# Antibody Fv designs against an archaeal rubredoxin-like domain-containing protein

Target, a rubredoxin-like domain-containing protein from Archaea: MIECVICGWEGEEKDLIMVPTCPDCTTGHLKLFRMIFRKDGTLECPKCSWRGPKEDAVWEPECPKCGSPYLREKQVQK

Starting Fv, with VH and VL each numbered sequentially: VH: QVQLVQSGAEVKKPGSSVKVSCKASGGSFRHYAISWVRQAPGQGLEWMGGILAAYGTVNYAQKFQGRVTITADESTSTAYMELSSLRSEDTAVYYCARGQGYRPTFAFWGQGTLVTVSS VL: DIQMTQSPSSLSASVGDRVTITCRASQSVLGLLNWYQQKPGKAPKLLIYAASQLLSGVPSRFSGSGSGTDFTLTISSLQPEDFATYYCQQSRNSLATFGQGTKVEIK

Computed backbone of the complex, before any changes:
């Protein structure tokens, strides 16, 4: 069981979304921005102007409801 | 295009140390984790440790704690791995690999450095 | 530490076969699971990251699936160049643990 600490969403790992984030801004856990998807298939960071292919981005699991990366594991009593 | 070039093969005696270099080119250096992964003959991949130069963050696998030292030089975009107190079981190919930012997802690998430890 | 266990450790298959390799983590990896291909004398090559994201230039016959602790690499129709050793690897934390490998051999 996974819980989003921001919006309270609860669900399973299969329900998480994988979101590309800027490697320059996300280093050190600063993953606050959705990337701009450019027409040529590359990504652009709206904060620091990093550009690159999607495979060079940091892919982060995020809450499917609010997009927050602030997730925790929650034990569920059987 | 990101490229990782490692120093050449080494032959070492037991009890000595080896230092392998990994020069990165074609991209940013300081915000990308560089890891060291070794592979003994006929064996699987074994992560040894990694460094994130932007913050000086170094992590070591417990098996190598105390024997491995990983450093980086931002001015030359080069990471180093030094393994001390070598034994014959340390004979392996040593790879450097670059992550996706801080995350150890390795899209780019060096060519590997064979280190042979023999008496 | 997150331990990764692959199954099987080796398999024999013919060109055209569907090949399935599984990987189990000792704890959840939040979909942060990578697959590598390695041929003798070569560095590993990343095929799939984030469980199912195909690296640019990797043939579409490769696919990844799974979540939590259980992940699968599938080769839909095995080609001669696919005979290699395959590794899973978690990237949830900095310790980058690899599975022990699965050798895919020609039958």
């Amino acid at each position: 069981m996974i819980e989003c600490v921001i919006c309270g969403w609860e669900g399973e790992e299969k329900d998480l979304i994988m979101v590309p984030t800027c490697p320059d801004c996300t280093t050190g856990h600063l993953k606050l921005f959705r990337m701009i998807f450019r027409k040529d298939g590359t990504l652009e960071c709206p904060k620091c102007s990093w550009r690159g292919p999607k495979e060079d981005a940091v892919w982060e699991p995020e809450c499917p409801k609010c997009g927050s990366p602030y997730l925790r594991e929650k034990q569920v009593q059987k | 295009q990101v490229q990782l070039v490692q120093s050449g093969a080494e032959v070492k005696k037991p009890g000595s140390s080896v230092k392998v270099s990994c020069k990165a080119s074609g991209g940013s250096f300081r915000h990308y984790a560089i890891s060291w992964v070794r592979q003994a003959p006929g064996q699987g991949l074994e992560w040894m440790g990694g460094i994130l130069a932007a913050y000086g963050t170094v992590n070591y696998a417990q098996k190598f704690q105390g024997r491995v030292t990983i450093t980086a030089d931002e001015s030359t975009s080069t990471a180093y791995m030094e393994l001390s107190s070598l034994r014959s079981e340390d004979t392996a190919v040593y790879y450097c690999a670059r992550g996706q930012g801080y995350r150890p997802t390795f899209a780019f690998w060096g060519q590997g450095t064979l280190v042979t430890v023999s008496s | 530490d997150i331990q990764m266990t692959q199954s099987p450790s080796s398999l024999s298959a013919s060109v055209g076969d569907r090949v399935t390799i599984t990987c189990r983590a000792s704890q959840s990896v939040l979909g942060l699971l990578n697959w590598y291909q390695q041929k003798p004398g070569k560095a590993p090559k990343l095929l799939i990251y984030a469980a199912s994201q195909l690296l640019s230039g990797v043939p579409s016959r490769f696919s990844g699936s799974g979540s939590g602790t259980d992940f699968t690499l599938t080769i839909s129709s095995l080609q001669p160049e696919d005979f290699a050793t395959y590794y899973c690897q978690q990237s949830r934390n900095s310790l980058a643990t690899f599975g022990q490998g699965t050798k895919v051999e020609i039958k």

Every structure and every effect on binding described here is a computed prediction, and none is measured.

## The VL side of the interface

The first design makes the substitution VL G31L, in CDR-L1, and ranks better than the starting Fv. The glycine only grazes target E13, whereas the leucine rests against target L16 and M18. Covering these nonpolar side chains probably explains the gain. VL S67 also gains a hydrogen bond to the backbone of target K14, while some packing is lost, including that of VL L32 against target M18. This design becomes the reference, on which later designs are built and against which they are judged until one replaces it.

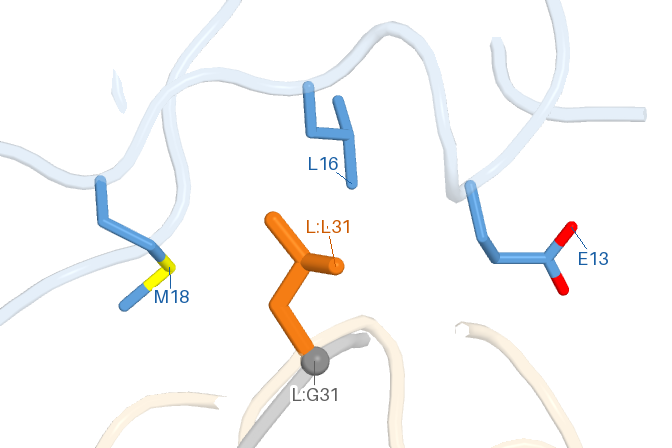
VL G31L beside target E13, L16 and M18, with the old side chain gray, the new one orange and target residues blue. Dashes in these pictures mark polar contacts in a single prediction; the text goes by what most predictions agree on, which may be fewer bonds.

Combining VL S28D with VL L55I ranks far worse than the reference. VL S28 normally hydrogen-bonds to target E13, and VL L55, in CDR-L2, lies against target E55. The variant cannot be placed reliably on the target, so its contacts are unknown. Repulsion between the new aspartate and target E13 is plausible, though the isoleucine may contribute.

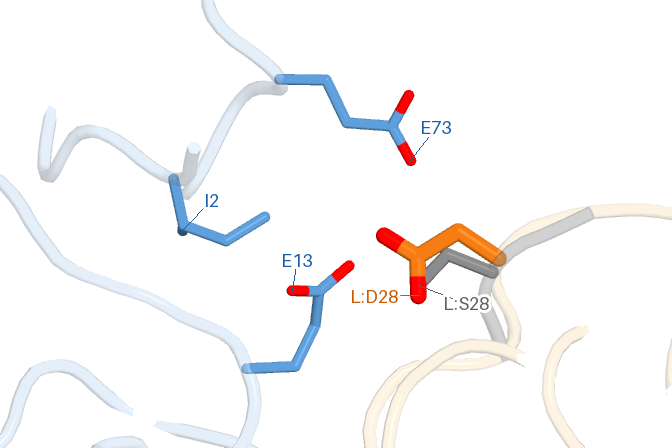
VL S28D overlaid on the reference pose, near target I2, E13 and E73.

The next design pairs VL S28D with VL R92K and is predicted to impair binding severely. In the reference, VL R92 in CDR-L3 forms a salt bridge with target E73. Lysine keeps the charge but has less reach and fewer hydrogen-bond donors, and no dependable structure shows whether the bridge survives. Suspicion falls on the aspartate shared with the previous design, but it is never tested alone.

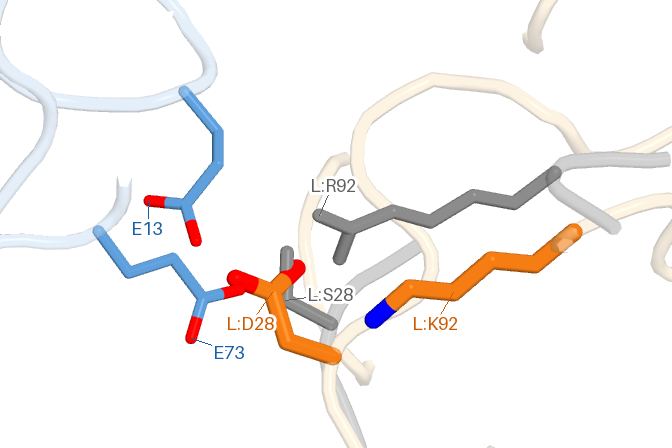
VL R92K and VL S28D overlaid on the reference pose, with target E13 and E73.

With VL S28F and VL L55F, the design ranks worse. VL F28 trades the serine's hydrogen bond to target E13 for packing against target I2 and E73, while VL F55 still meets target E55. Other contacts shift too: VH R98 gains a salt bridge with target D56, but VL L31 leaves target L16 and VH Y55 leaves target T27. The new contacts apparently do not make up for those the bulky rings displace.

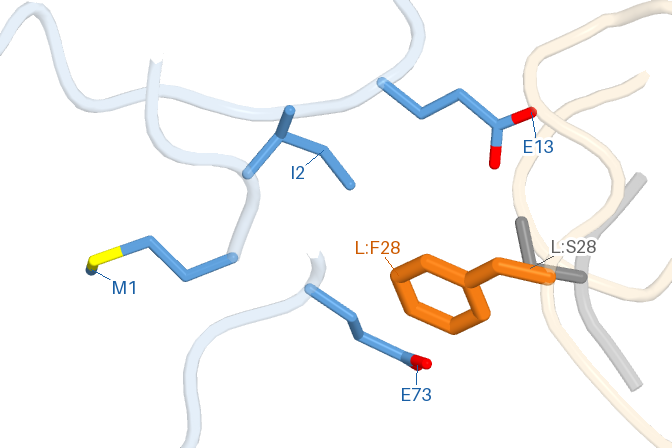
VL S28F among target M1, I2, E13 and E73.

VL L32Y together with VL Q53E ranks far worse. In the reference, VL L32 sits against target P61, and VL Q53 brushes target M18 and W59. The variant has no trustworthy placement. Tyrosine may be too large for the space by the proline, or glutamate may be unwelcome near a nonpolar patch flanked by acidic residues.

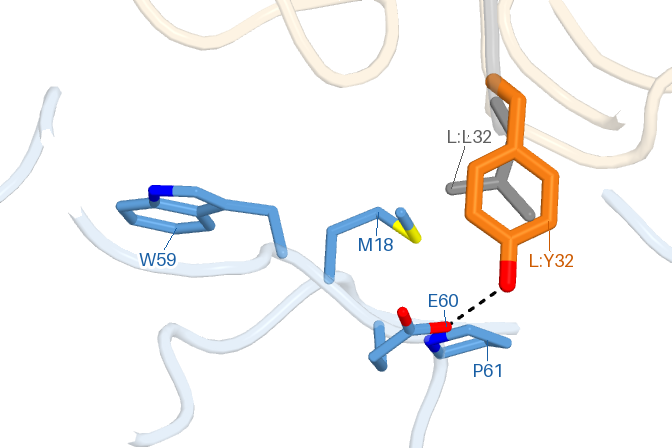
VL L32Y with target M18, W59, E60 and P61.

## CDR-H1 and the target loop around D24

A design carrying VH S28E and VH L52T is predicted to impair binding greatly. Both original residues are peripheral, with VH S28 just reaching target D24 and VH L52, in CDR-H2, just reaching target T27. The modelled complex is too uncertain to show new contacts. A glutamate beside target D24 could be repelled, although its effect cannot be separated from the threonine's.

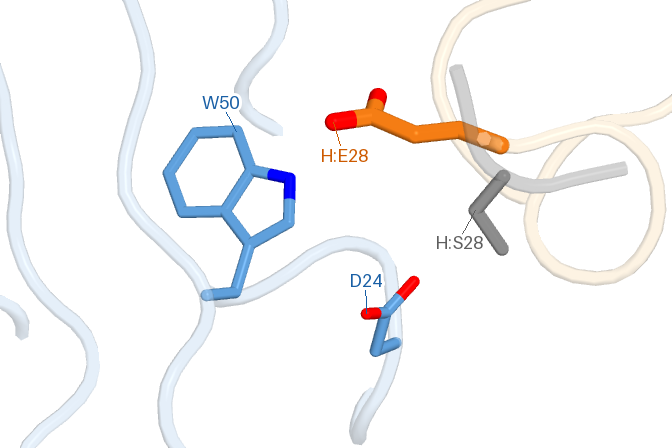
VH S28E overlaid on the reference pose, near target D24 and W50.

VH H31N, made alone, leaves the ranking about the same. The histidine leans on target D24, and the asparagine instead hydrogen-bonds to that residue's backbone. One modest interaction seems to replace another of similar worth, and the reference keeps its histidine.

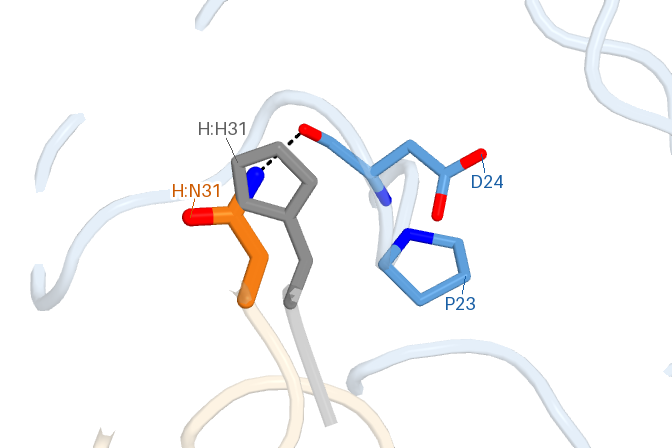
VH H31N beside target P23 and D24.

Introducing VH S28W and VL L31M gives a design that ranks worse. The tryptophan lies against target D24 and W50, a fuller contact than the serine makes. The methionine, however, keeps target M18 and loses target L16. Branched leucine may span that nonpolar pair better, though a cost from the large tryptophan cannot be excluded.

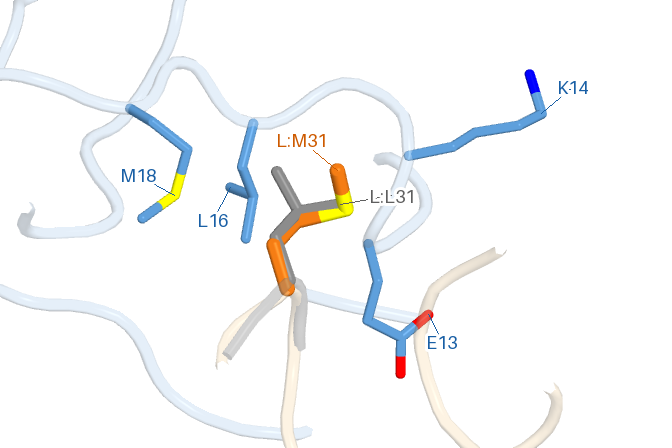
VL L31M with target E13, K14, L16 and M18.

Predicted binding is essentially unchanged by VH Y32F with VL L55M. Phenylalanine rests on target P23 as the tyrosine does, and methionine takes over the leucine's contact with target E55. The tyrosine hydroxyl therefore appears to add little here. Neither substitution is carried forward.

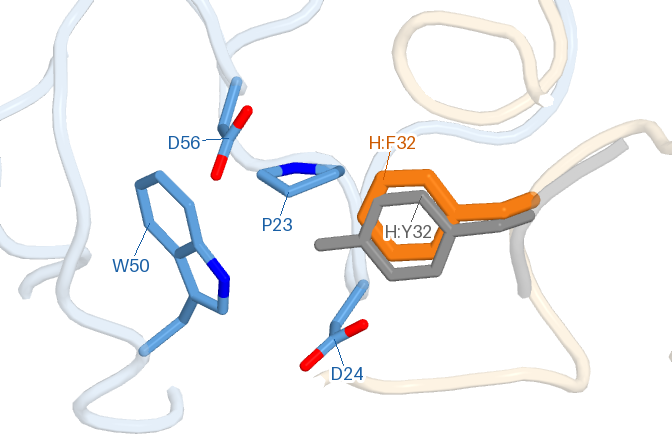
VH Y32F with target P23, D24, W50 and D56.

VH S28R combined with VH F108K ranks better. Where the serine hardly reaches target D24, the arginine lies along it, forms a salt bridge with it and hydrogen-bonds to target S49. In CDR-H3, VH F108 contacts target D56, but the lysine replacing it finds no steady partner. The salt bridge is an attractive explanation, yet both substitutions add positive charge near an acidic surface, and neither is isolated. Both join VL G31L in the new reference.

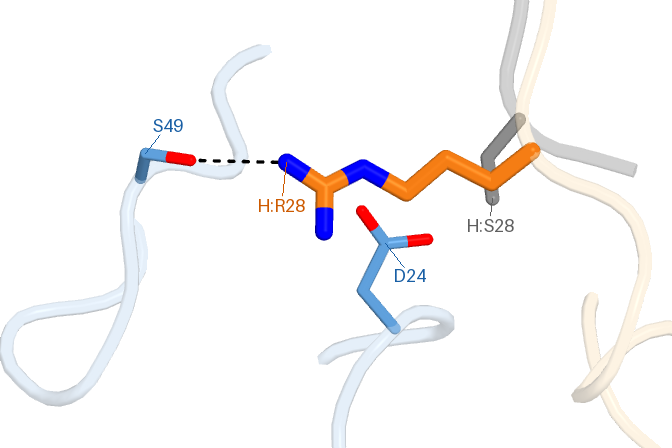
VH S28R with target D24 and S49.

## Around target E55 and E13

The pair VH A107V and VL L55V is predicted to improve binding. The alanine in CDR-H3 has no lasting contact with the target, whereas valine there reaches target E55. The valine at VL 55 maintains the leucine's contact with the same glutamate, and framework residue VL Y49 gains a hydrogen bond to its backbone. Enlarging one side chain while shortening the other may seat target E55 more snugly between VH and VL. This design becomes the reference.

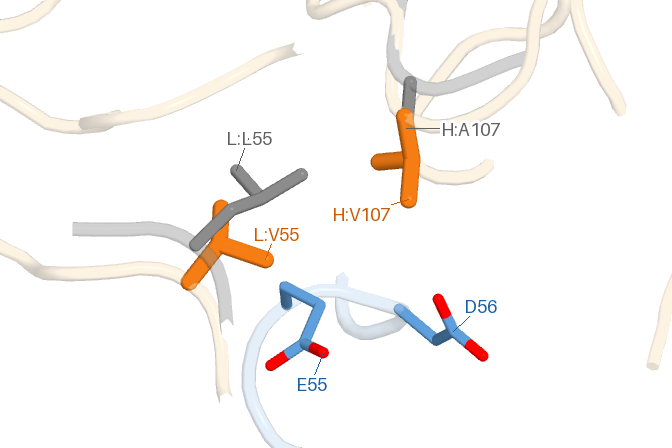
VL L55V and VH A107V with target E55 and D56.

On its own, VL S28T ranks worse. Threonine preserves the hydrogen bond to target E13 and adds contact with target E73. VL L30 and the backbone of VL G68 also gain contacts with target E13, but VL L31 loses target L16. The extra methyl group may shift CDR-L1 away from the nonpolar patch. The same loss accompanies the phenylalanine design, which suggests that size matters at VL 28 as well as hydrogen bonding.

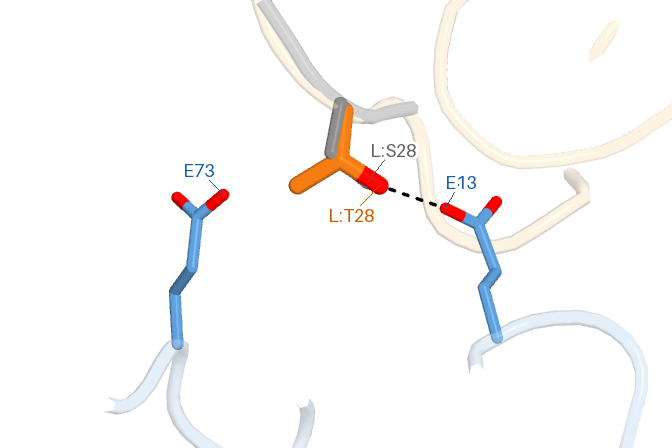
VL S28T with target E13 and E73.

## Around target P23, T27 and P61

The design with VH Y32N ranks about level with the reference. The tyrosine lies against target P23 and, in this reference, hydrogen-bonds to target D24. Asparagine holds no stable contact, but neighbouring VH H31 settles against target D24, perhaps compensating. Along with the phenylalanine result, this suggests that VH 32 is a tolerant position. The tyrosine stays.

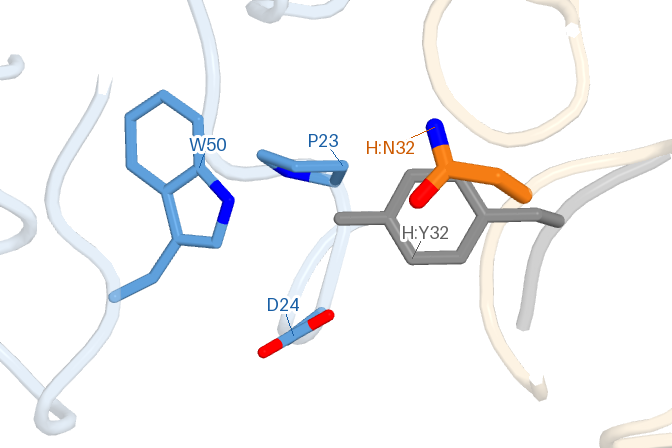
VH Y32N with target P23, D24 and W50.

Making VL L32F and VL R92S together is predicted to impair binding sharply. They replace the leucine on target P61 and the arginine paired with target E73, and no reliable binding geometry emerges. Serine cannot form the salt bridge, and an aromatic ring may crowd the proline, as proposed for tyrosine. Every design altering either position ranks far worse, but each carries a second substitution, so the individual costs remain unknown.

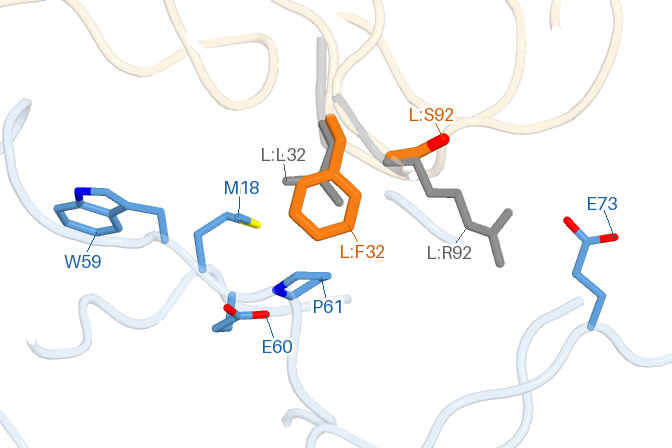
VL L32F and VL R92S overlaid on the reference pose, with target M18, W59, E60, P61 and E73.

VH Y55L with VH G101P ranks far worse. The tyrosine in CDR-H2 rests on target T27, a contact that leucine does not sustain. In CDR-H3, the glycine lightly touches target P23 and V58, while the proline only skims target T27. Nearby, VH Y102 loses its hydrogen bond to target E60, and VH Q100 shifts its packing from target E55 to V58. Proline's restricted backbone may reshape the loop, though the missing tyrosine could matter too. A new salt bridge from VH R98 to target D56 is evidently not enough to compensate.

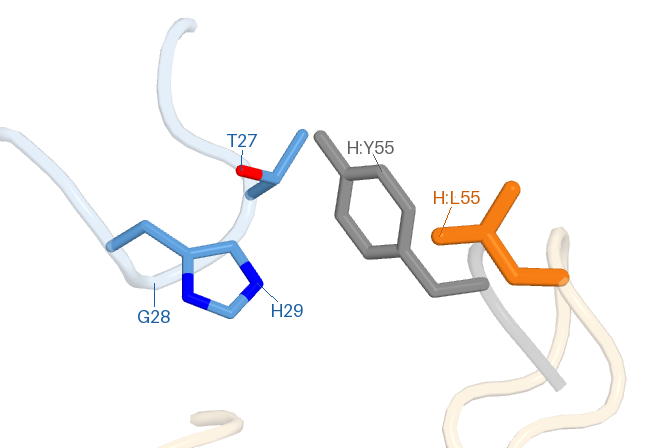
VH Y55L with target T27, G28 and H29.

## The whole interface

The best design overall carries VH S28R, A107V and F108K together with VL G31L and L55V. It ranks far better than the starting Fv, and its interface is predicted with confidence.

Its sequence: VH: QVQLVQSGAEVKKPGSSVKVSCKASGGRFRHYAISWVRQAPGQGLEWMGGILAAYGTVNYAQKFQGRVTITADESTSTAYMELSSLRSEDTAVYYCARGQGYRPTFVKWGQGTLVTVSS VL: DIQMTQSPSSLSASVGDRVTITCRASQSVLLLLNWYQQKPGKAPKLLIYAASQLVSGVPSRFSGSGSGTDFTLTISSLQPEDFATYYCQQSRNSLATFGQGTKVEIK

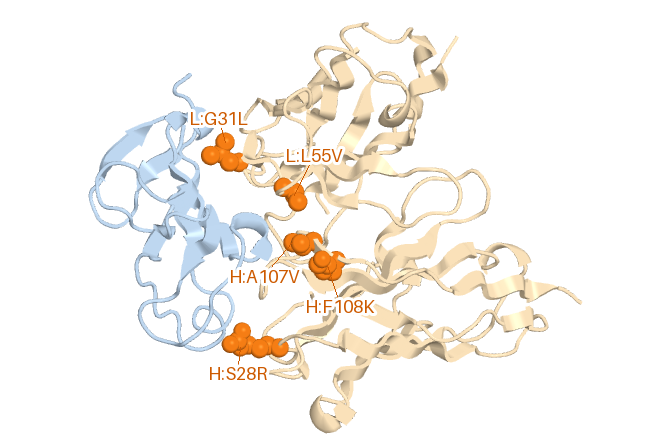
The final complex, with the target pale blue, the binder pale orange and side chains that differ from the start as orange spheres.

The predictions favor a binder that meets this target's acidic residues with positive charges and hydrogen-bond donors. VH R28 pairs with target D24, VH R103 with target E60, and VL R92 with target E73. VH Y102 also hydrogen-bonds to target E60, and a small serine at VL 28 suits target E13.

For packing, they favor aliphatic side chains of moderate size: leucine at VL 31 across target L16 and M18, leucines at VL 30 and 32 against target P61, and valines at VH 107 and VL 55, tested only together, around target E55. VH 31 and 32 tolerate the replacements tried.

The predictions argue against enlarging VL 28, even to threonine. On the less direct evidence of paired substitutions, they also disfavor acidic residues at position 28 of either chain, aromatic rings at VL 32, replacing VL R92, and combining proline at VH 101 with the loss of VH Y55.